The target is a low-complexity protein from Cyanobacteriota, or possibly one domain of it, and the starting design is a helical minibinder of 69 residues. All structures and outcomes here are computed rather than measured, so every statement about binding is a prediction.

Target: MKLTHAAVLALFTPLLWLSPAKAENPDHVQQLLETRACMGCDLSGADLSQHHLIGADLRNADLSGANLTEANLEGADLTGANLEGANLTDAFLNQASLHEANLVDVNFTRASLIEVDVTRADMQDLTITEATIYNTQIGVGGLAPEPGEDVEF

Starting design: QLEELFARIDAKRRKAERGATPAERRRLRRIRMKRIQQILRKAASGGRLTDGEIFFLEQNADILAEEAQ

A model of the two together, with the target as the first chain:
Amino acid sequence: MKLTHAAVLALFTPLLWLSPAKAENPDHVQQLLETRACMGCDLSGADLSQHHLIGADLRNADLSGANLTEANLEGADLTGANLEGANLTDAFLNQASLHEANLVDVNFTRASLIEVDVTRADMQDLTITEATIYNTQIGVGGLAPEPGEDVEF
Amino acid sequence: QLEELFARIDAKRRKAERGATPAERRRLRRIRMKRIQQILRKAASGGRLTDGEIFFLEQNADILAEEAQ
């Protein structure tokens, strides 16, 4: 019994229905999830929500517009990363480095920013509603705030 | 009040770990051990620990005890 050409195409088509919400370079997403290292990768627009990216090496990665909601980025190195327009709602960035990162238009709603290095980060149009911030100098692009400061908008 | 802040920090930490696999928990332990060692080196060089650093050591007392061995 032969499958028709339409049946053969239908068998291949389900692979094409994988969500296009993944990064434009899905090999980079897979590399990150398997190795925790994706330095300089193109992860723009990636759906990384709820992933455990603990200690990940993301230096100079393009994470612009990425969905990092509820991601665990504890101890991650995001030095020089582009996070413009990324959604970090409910994300956990304790002990992470955002040194020299592009944080323009980032949503940190309810994020945890405990002892995060944000020196020289570009910070415009941030959302930090209900974020838990400690020893992290949000809004000035420099030194961490004094202990006990809790910033909410 | 620092106590309320630290309680909120601990609650968020526990939420972040929910559903972590054993491999992920080992990775968390390594990250936290590295931070413990950094804090202890600061103290050994004469630096004063912040309240947040002290809280971190207290929350990871099990790891701290292993480091002392």
């Amino acid at each position: 019994m032969k499958l028709t050409h339409a049946a053969v195409l239908a068998l291949f088509t389900p692979l094409l229905w994988l969500s296009p919400a993944k990064a434009e370079n899905p090999d980079h997403v897979q590399q990150l999830l398997e190795t925790r290292a994706c330095m300089g990768c193109d992860l723009s627009g990636a759906d990384l929500s709820q992933h455990h990216l603990i200690g990940a090496d993301l230096r100079n990665a393009d994470l612009s517009g990425a969905n990092l909601t509820e991601a665990n980025l504890e101890g991650a190195d995001l030095t020089g990363a582009n996070l413009e327009g990324a959604n970090l709602t409910d994300a956990f960035l304790n002990q992470a480095s955002l040194h020299e990162a592009n944080l323009v238009d980032v949503n940190f709603t309810r994020a945890s920013l405990i002892e995060v290095d944000v020196t020289r980060a570009d910070m415009q149009d941030l959302t930090i509603t209900e974020a838990t911030i400690y020893n992290t100098q949000i809004g000035v692009g420099g030194l961490a705030p004094e202990p006990g400061e809790d910033v909410e908008f | 009040q620092l106590e309320e802040l630290f309680a909120r920090i601990d609650a968020k930490r526990r939420k972040a770990e929910r559903g972590a696999t054993p491999a992920e928990r080992r990775r968390l332990r390594r990250i936290r051990m590295k931070r413990i060692q950094q804090i202890l080196r600061k103290a050994a060089s004469g630096g004063r620990l912040t309240d947040g650093e002290i809280f971190f050591l207290e929350q990871n007392a099990d790891i701290l005890a292993e480091e002392a061995q």

The binder's first helix lies across the target's Phe92, Ile114, Thr132 and Tyr134. Its second helix runs past the target's Arg36, His52 and Ile54 and forms salt bridges with Glu74 and Glu115, while the third reaches Tyr134. Each trial edits the parent sequence, meaning the best design so far, and is compared with it.

## Trial 1: position 2

Problem: The binder's Leu2, at the start of the first helix, only grazes the target's Tyr134. What does p.Leu2Pro do?

Solution: Predicted affinity is about the same, and the parent sequence stays. Pro2 makes no lasting target contact. There was probably little to lose, and proline is often tolerated in a helix's first turn.

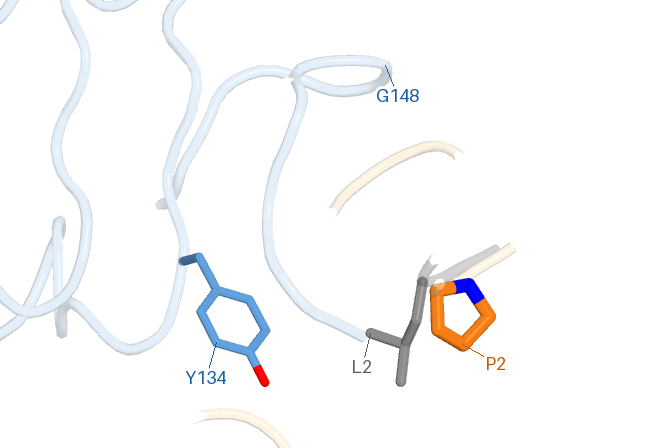
The p.Leu2Pro edit with the target's Tyr134 and Gly148, showing the old side chain in gray, the new one in orange and target residues in blue. These views use one predicted model apiece and draw its polar contacts as dashes; the description keeps to bonds found in a majority of the models.

## Trial 2: position 52

Problem: In the third helix, the binder's Gly52 hydrogen-bonds through its backbone to the target's Tyr134. How does p.Gly52Leu fare?

Solution: The design is predicted to bind better, and the edit is carried forward. In place of that bond, Leu52 packs against the target's Ile114, Glu115, Tyr134 and Asn135, while the binder's Lys12 gains contact with the target's Ser112. Leucine likely covers partly hydrophobic surface that glycine left open.

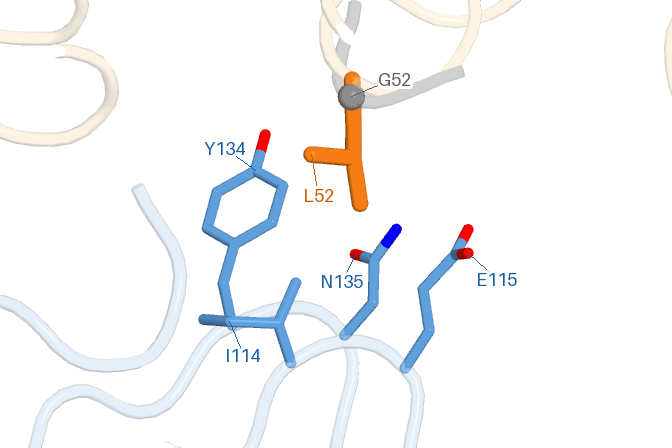
The p.Gly52Leu edit with the target's Ile114, Glu115, Tyr134 and Asn135.

## Trial 3: position 24

Problem: The binder's Glu24, in the second helix, forms a salt bridge with the target's Arg36, and both rests against and hydrogen-bonds to His52. What follows from p.Glu24Ser?

Solution: Predicted affinity decreases, so Glu24 stays. Ser24 only brushes the target's Arg36, His52 and Ile54. Short and uncharged, serine cannot replace the salt bridge, which probably explains the loss.

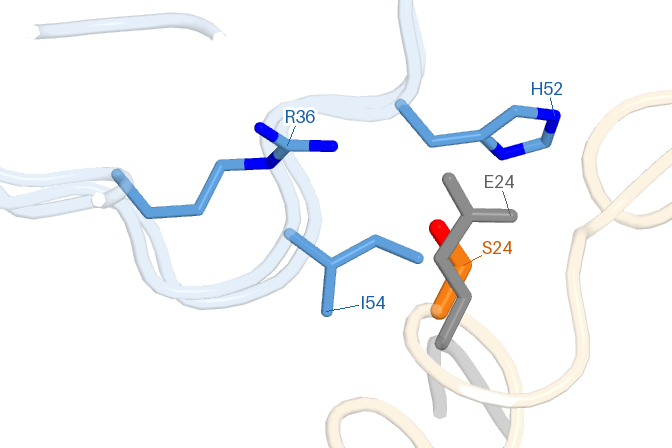
The p.Glu24Ser edit with the target's Arg36, His52 and Ile54.

## Trial 4: position 47

Problem: The binder's Gly47 sits in a loop with no stable target contact. Does p.Gly47Glu matter?

Solution: The predicted effect is neutral, and the edit is not kept. Glu47 also stays clear of the target, so its charge presumably finds no partner there.

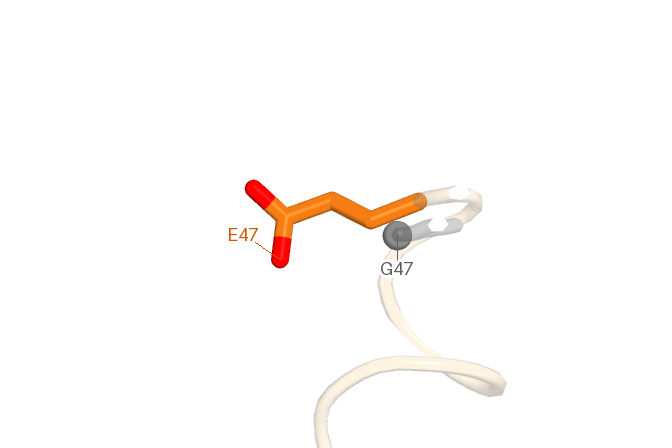
The p.Gly47Glu edit, with no target residue near enough to draw.

## Trial 5: positions 2 and 27

Problem: In the parent sequence, Leu2 now rests on the target's Tyr134. The binder's Arg27, in the second helix, lies against the target's Arg36 and Ile54 and hydrogen-bonds to the backbone of Ile54 and Gly55. What comes of p.Leu2Phe + p.Arg27Lys?

Solution: The pair is predicted to bind far worse and is dropped. Phe2 hardly reaches Tyr134. Lys27 touches Ile54 and Gly55 and keeps the Gly55 bond, but loses the Ile54 bond and the Arg36 contact. The binder's Lys12 also leaves Ser112. Lysine may be a poor substitute for arginine's broad hydrogen-bonding tip, though neither edit is tested alone.

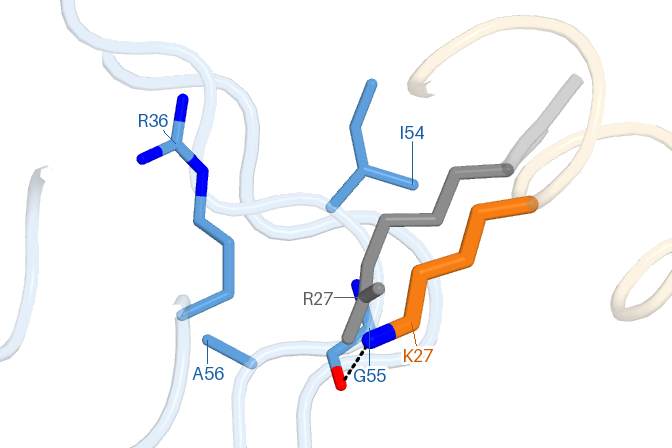
The p.Arg27Lys edit with the target's Arg36, Ile54, Gly55 and Ala56.

## Trial 6: position 8

Problem: The binder's Arg8, in the first helix, hydrogen-bonds to the target's Thr132. What happens with p.Arg8Tyr?

Solution: Predicted affinity decreases sharply, and Arg8 stays. Tyr8 leans on Thr132 without the hydrogen bond, and the binder's Lys12 loses contact with the target's Phe92. The rigid ring may both miss a useful polar interaction and disturb nearby packing.

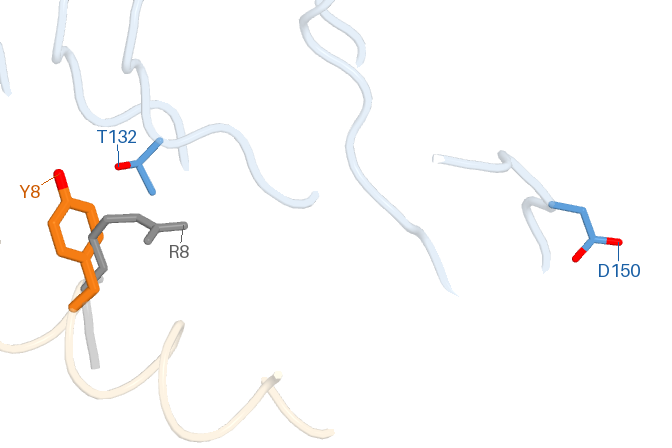
The p.Arg8Tyr edit with the target's Thr132 and Asp150.

## Trial 7: positions 13 and 27

Problem: The binder's Arg13, in the first helix, lies against the target's Phe92, and Arg27 holds the backbone of the target's Ile54 and Gly55. What is the effect of p.Arg13Gln + p.Arg27Lys?

Solution: The predicted effect is strongly negative, and both edits are dropped. The model cannot place this binder reliably, so its contacts are unknown. Lys27 appears here and in trial 5, which casts suspicion on it without isolating it.

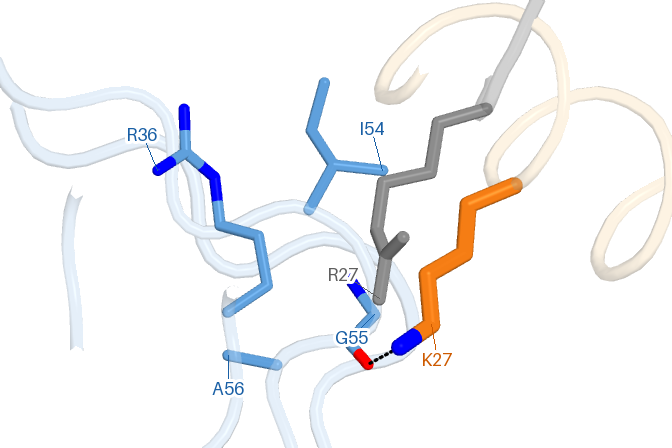
The p.Arg27Lys edit with the target's Arg36, Ile54, Gly55 and Ala56.

## Trial 8: positions 8 and 24

Problem: The binder's Arg8 bonds to the target's Thr132, while its Glu24 engages the target's Arg36 and His52. How does p.Arg8Ile + p.Glu24Lys turn out?

Solution: The variant is predicted to bind much worse, and the parent sequence stands. No trustworthy binding arrangement emerges. Isoleucine's side chain cannot hydrogen-bond, and lysine would bring a positive charge toward Arg36, so either edit could be responsible.

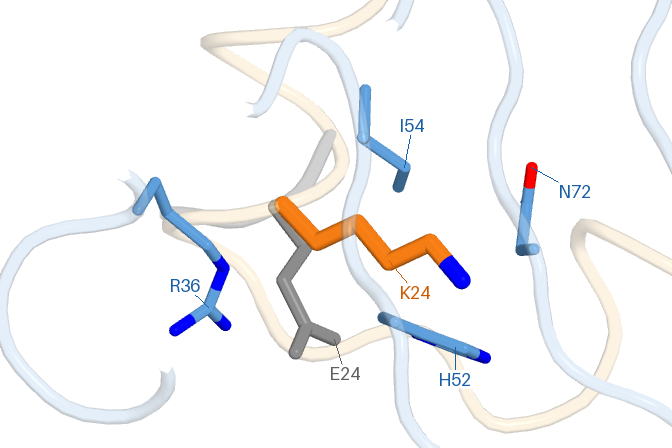
The p.Glu24Lys edit, laid onto the parent sequence's pose, with the target's Arg36, His52, Ile54 and Asn72.

## Trial 9: position 12

Problem: From the first helix, the binder's Lys12 touches the target's Phe92, Ser112 and Thr132 and hydrogen-bonds to the backbone of Arg110. What does p.Lys12Arg change?

Solution: Predicted affinity is essentially unchanged, and Lys12 stays. Arg12 gives up Ser112 and Thr132 but retains the Phe92 contact and the Arg110 bond, which may be enough in this setting.

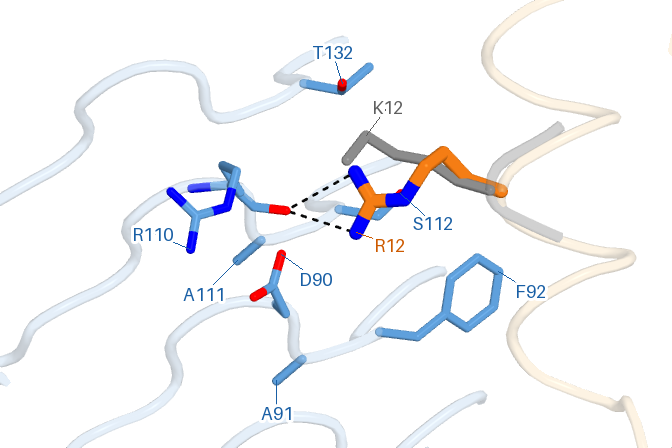
The p.Lys12Arg edit with target residues including Phe92, Arg110, Ser112 and Thr132.

## Trial 10: positions 8 and 31

Problem: The binder's Arg8 bonds to the target's Thr132, and its Ile31, in the second helix, sits against the target's Ile54 and Gly75. Where does p.Arg8Glu + p.Ile31Val lead?

Solution: The predicted effect is positive, and both edits join the parent sequence. Glu8 keeps a hydrogen bond to Thr132 and also packs against it, while the binder's Lys12 gains its own bond to Thr132. Val31 touches the target's Ile54 and Glu74. Glutamate might help position Lys12 one helical turn away, but the credit cannot be divided between the edits.

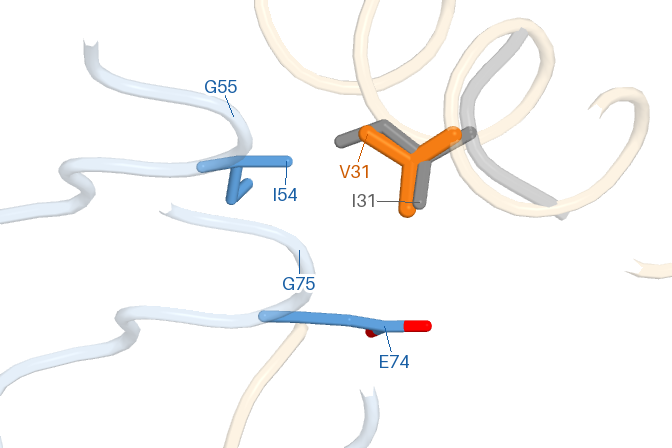
The p.Ile31Val edit with the target's Ile54, Gly55, Glu74 and Gly75.

## Trial 11: position 24

Problem: The binder's Glu24 still pairs with the target's Arg36 and bonds to His52. What does p.Glu24Asp bring?

Solution: Predicted affinity increases, and Asp24 is carried forward. It keeps the salt bridge and nestles against the target's His52 and Ile54, though without the hydrogen bond. The binder's Arg18 takes over from Ala16 in making a backbone bond to His52, and its Glu17 comes near the target's Glu74. Given the serine and lysine variants, negative charge seems to matter here, and the shorter acid may fit more snugly.

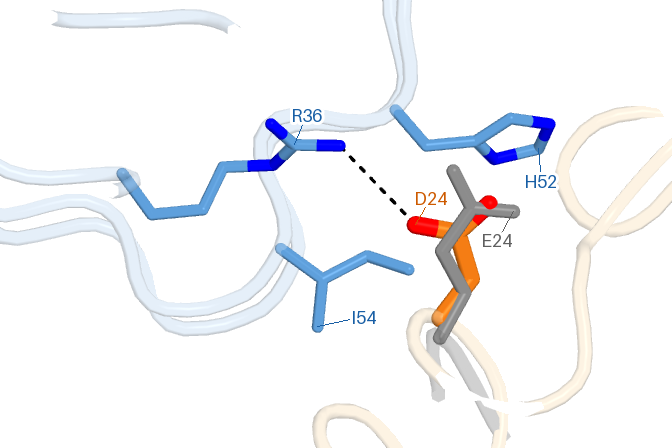
The p.Glu24Asp edit with the target's Arg36, His52 and Ile54.

## Trial 12: position 9

Problem: The binder's Ile9, in the first helix, packs against the target's Ile114. How does p.Ile9Val compare?

Solution: It is predicted to bind worse, so Ile9 stays. Val9 still touches Ile114, and the contacts alone do not explain the drop. The smaller side chain may fill this hydrophobic spot less completely.

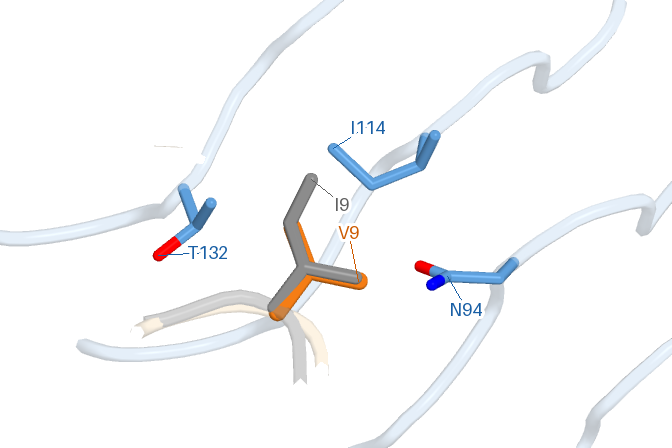
The p.Ile9Val edit with the target's Asn94, Ile114 and Thr132.

## Trial 13: position 11

Problem: The binder's Ala11 lies in the first helix without a consistent target contact. What results from p.Ala11Arg?

Solution: The predicted effect is neutral, and the edit is left behind. Arg11 finds no steady partner on the target. The binder's Glu8 loses its bond to the target's Thr132, and Glu17 moves away from the target's Glu74, with no evident net cost.

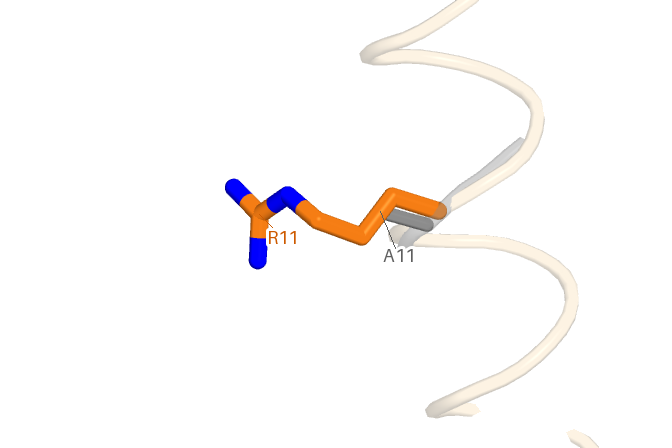
The p.Ala11Arg edit, with no target residue near enough to draw.

## Trial 14: position 37

Problem: The binder's Gln37, in the second helix, has no regular contact with the target. Does p.Gln37Arg shift anything?

Solution: Predicted affinity holds about level, and Gln37 stays. Arg37 likewise remains off the interface, probably facing solvent. The binder's Glu17 again moves away from the target's Glu74, without apparent benefit.

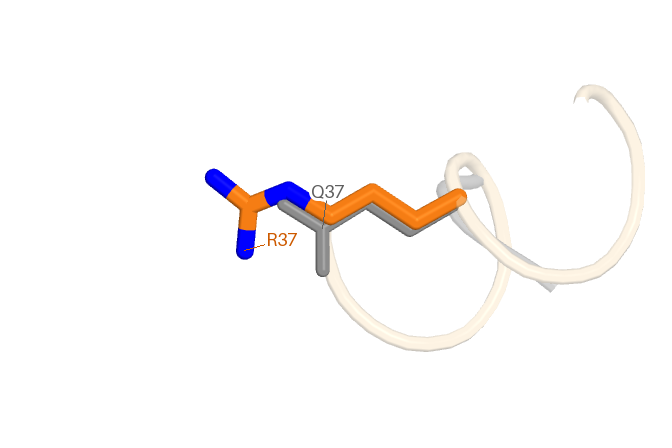
The p.Gln37Arg edit, with no target residue near enough to draw.

## Trial 15: positions 5 and 12

Problem: The binder's Leu5, in the first helix, rests on the target's Tyr134. Its Lys12 touches the target's Phe92, Ser112 and Thr132, bonding to Thr132 and the backbone of Arg110 and Ala111. What about p.Leu5Arg + p.Lys12Arg?

Solution: The predicted effect is negative, and neither edit is kept. Arg5 leaves Tyr134 and only skims the target's Phe153, while Arg12 retains just the Arg110 bond. The binder's Glu8 loses Thr132, and its Ala16 stops packing against the target's Asn72. Losing leucine's hydrophobic contact is a plausible cause, since Arg12 was neutral in trial 9. However, Lys12 has gained bonds since then, so either edit may contribute.

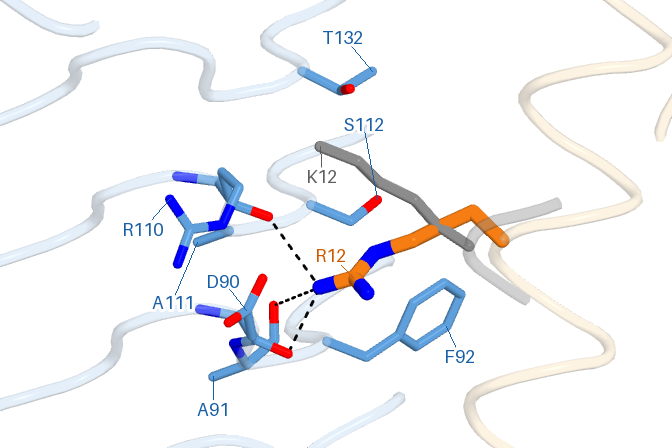
The p.Lys12Arg edit with target residues including Phe92, Arg110, Ala111, Ser112 and Thr132.

## Trial 16: positions 3 and 45

Problem: Neither the binder's Glu3, in the first helix, nor its Ser45, in the second, stays in touch with the target. What does p.Glu3Ala + p.Ser45Gly do?

Solution: The variant is predicted to bind about as well, and the parent sequence is retained. Ala3 and Gly45 make no stable target contacts either, which likely explains the lack of change.

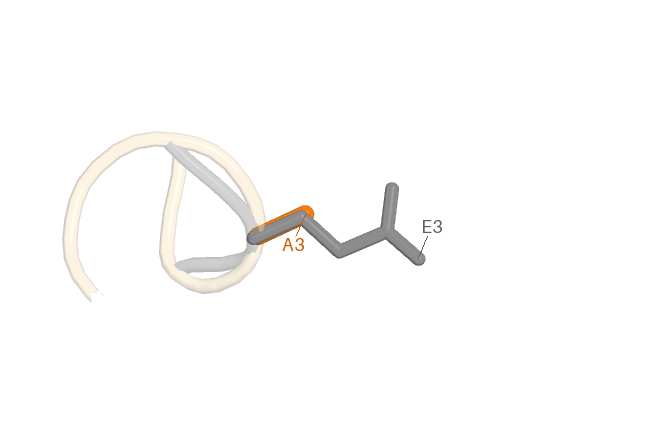
The p.Glu3Ala edit, with no target residue near enough to draw.

## Trial 17: position 17

Problem: The binder's Glu17, at the end of the first helix, sits near the target's Glu74, another negative charge. What is the outcome of p.Glu17Lys?

Solution: Predicted affinity decreases, and Glu17 stays. Lys17 forms no salt bridge with Glu74 and only grazes the target's His52 and Asn72. The contacts offer no clear reason for the loss.

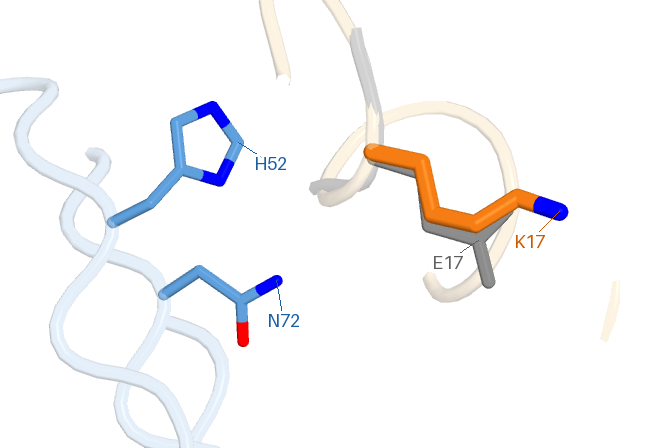
The p.Glu17Lys edit with the target's His52 and Asn72.

## The final design

The best design comes from trial 11 and carries p.Arg8Glu + p.Glu24Asp + p.Ile31Val + p.Gly52Leu. It is predicted to bind far better than the start, and its interface is modelled with confidence.

Final design: QLEELFAEIDAKRRKAERGATPADRRRLRRVRMKRIQQILRKAASGGRLTDLEIFFLEQNADILAEEAQ

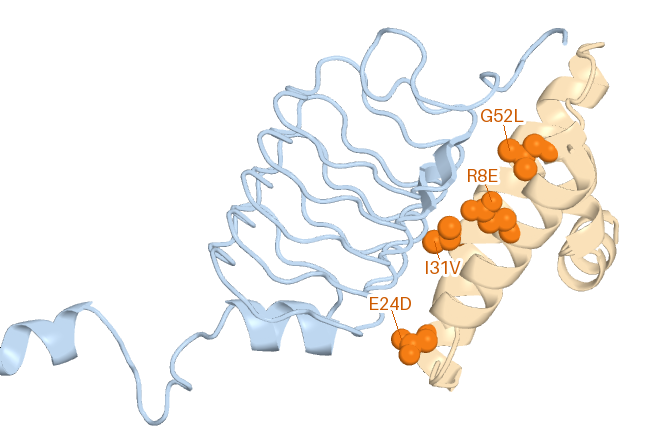
The whole final complex, with the target in pale blue, the binder in pale orange and side chains that differ from the start as orange spheres.

The predictions favor hydrophobic cover over the target's Ile114 and Tyr134, supplied by the binder's Leu5, Ile9 and Leu52. At position 24 they favor an acid facing the target's Arg36, with aspartate ahead of glutamate. Near the target's Thr132 they favor polar side chains such as the binder's Glu8 and Lys12, although Glu8 is supported only together with Val31.

The binder's Arg13 against the target's Phe92, and its Arg27 against Ile54, look worth keeping on the evidence of paired edits. Its Leu28 also rests on Ile54, and its Arg32 and Arg35 pair with the target's Glu74 and Glu115, but these positions are untested.

The predictions argue against tyrosine at binder position 8, valine at 9, lysine at 17 and serine at 24. Less certainly, they disfavor arginine at 5, isoleucine at 8 and lysine at 24 or 27. The edits at positions 3, 11, 37, 45 and 47, all off the interface, make little predicted difference.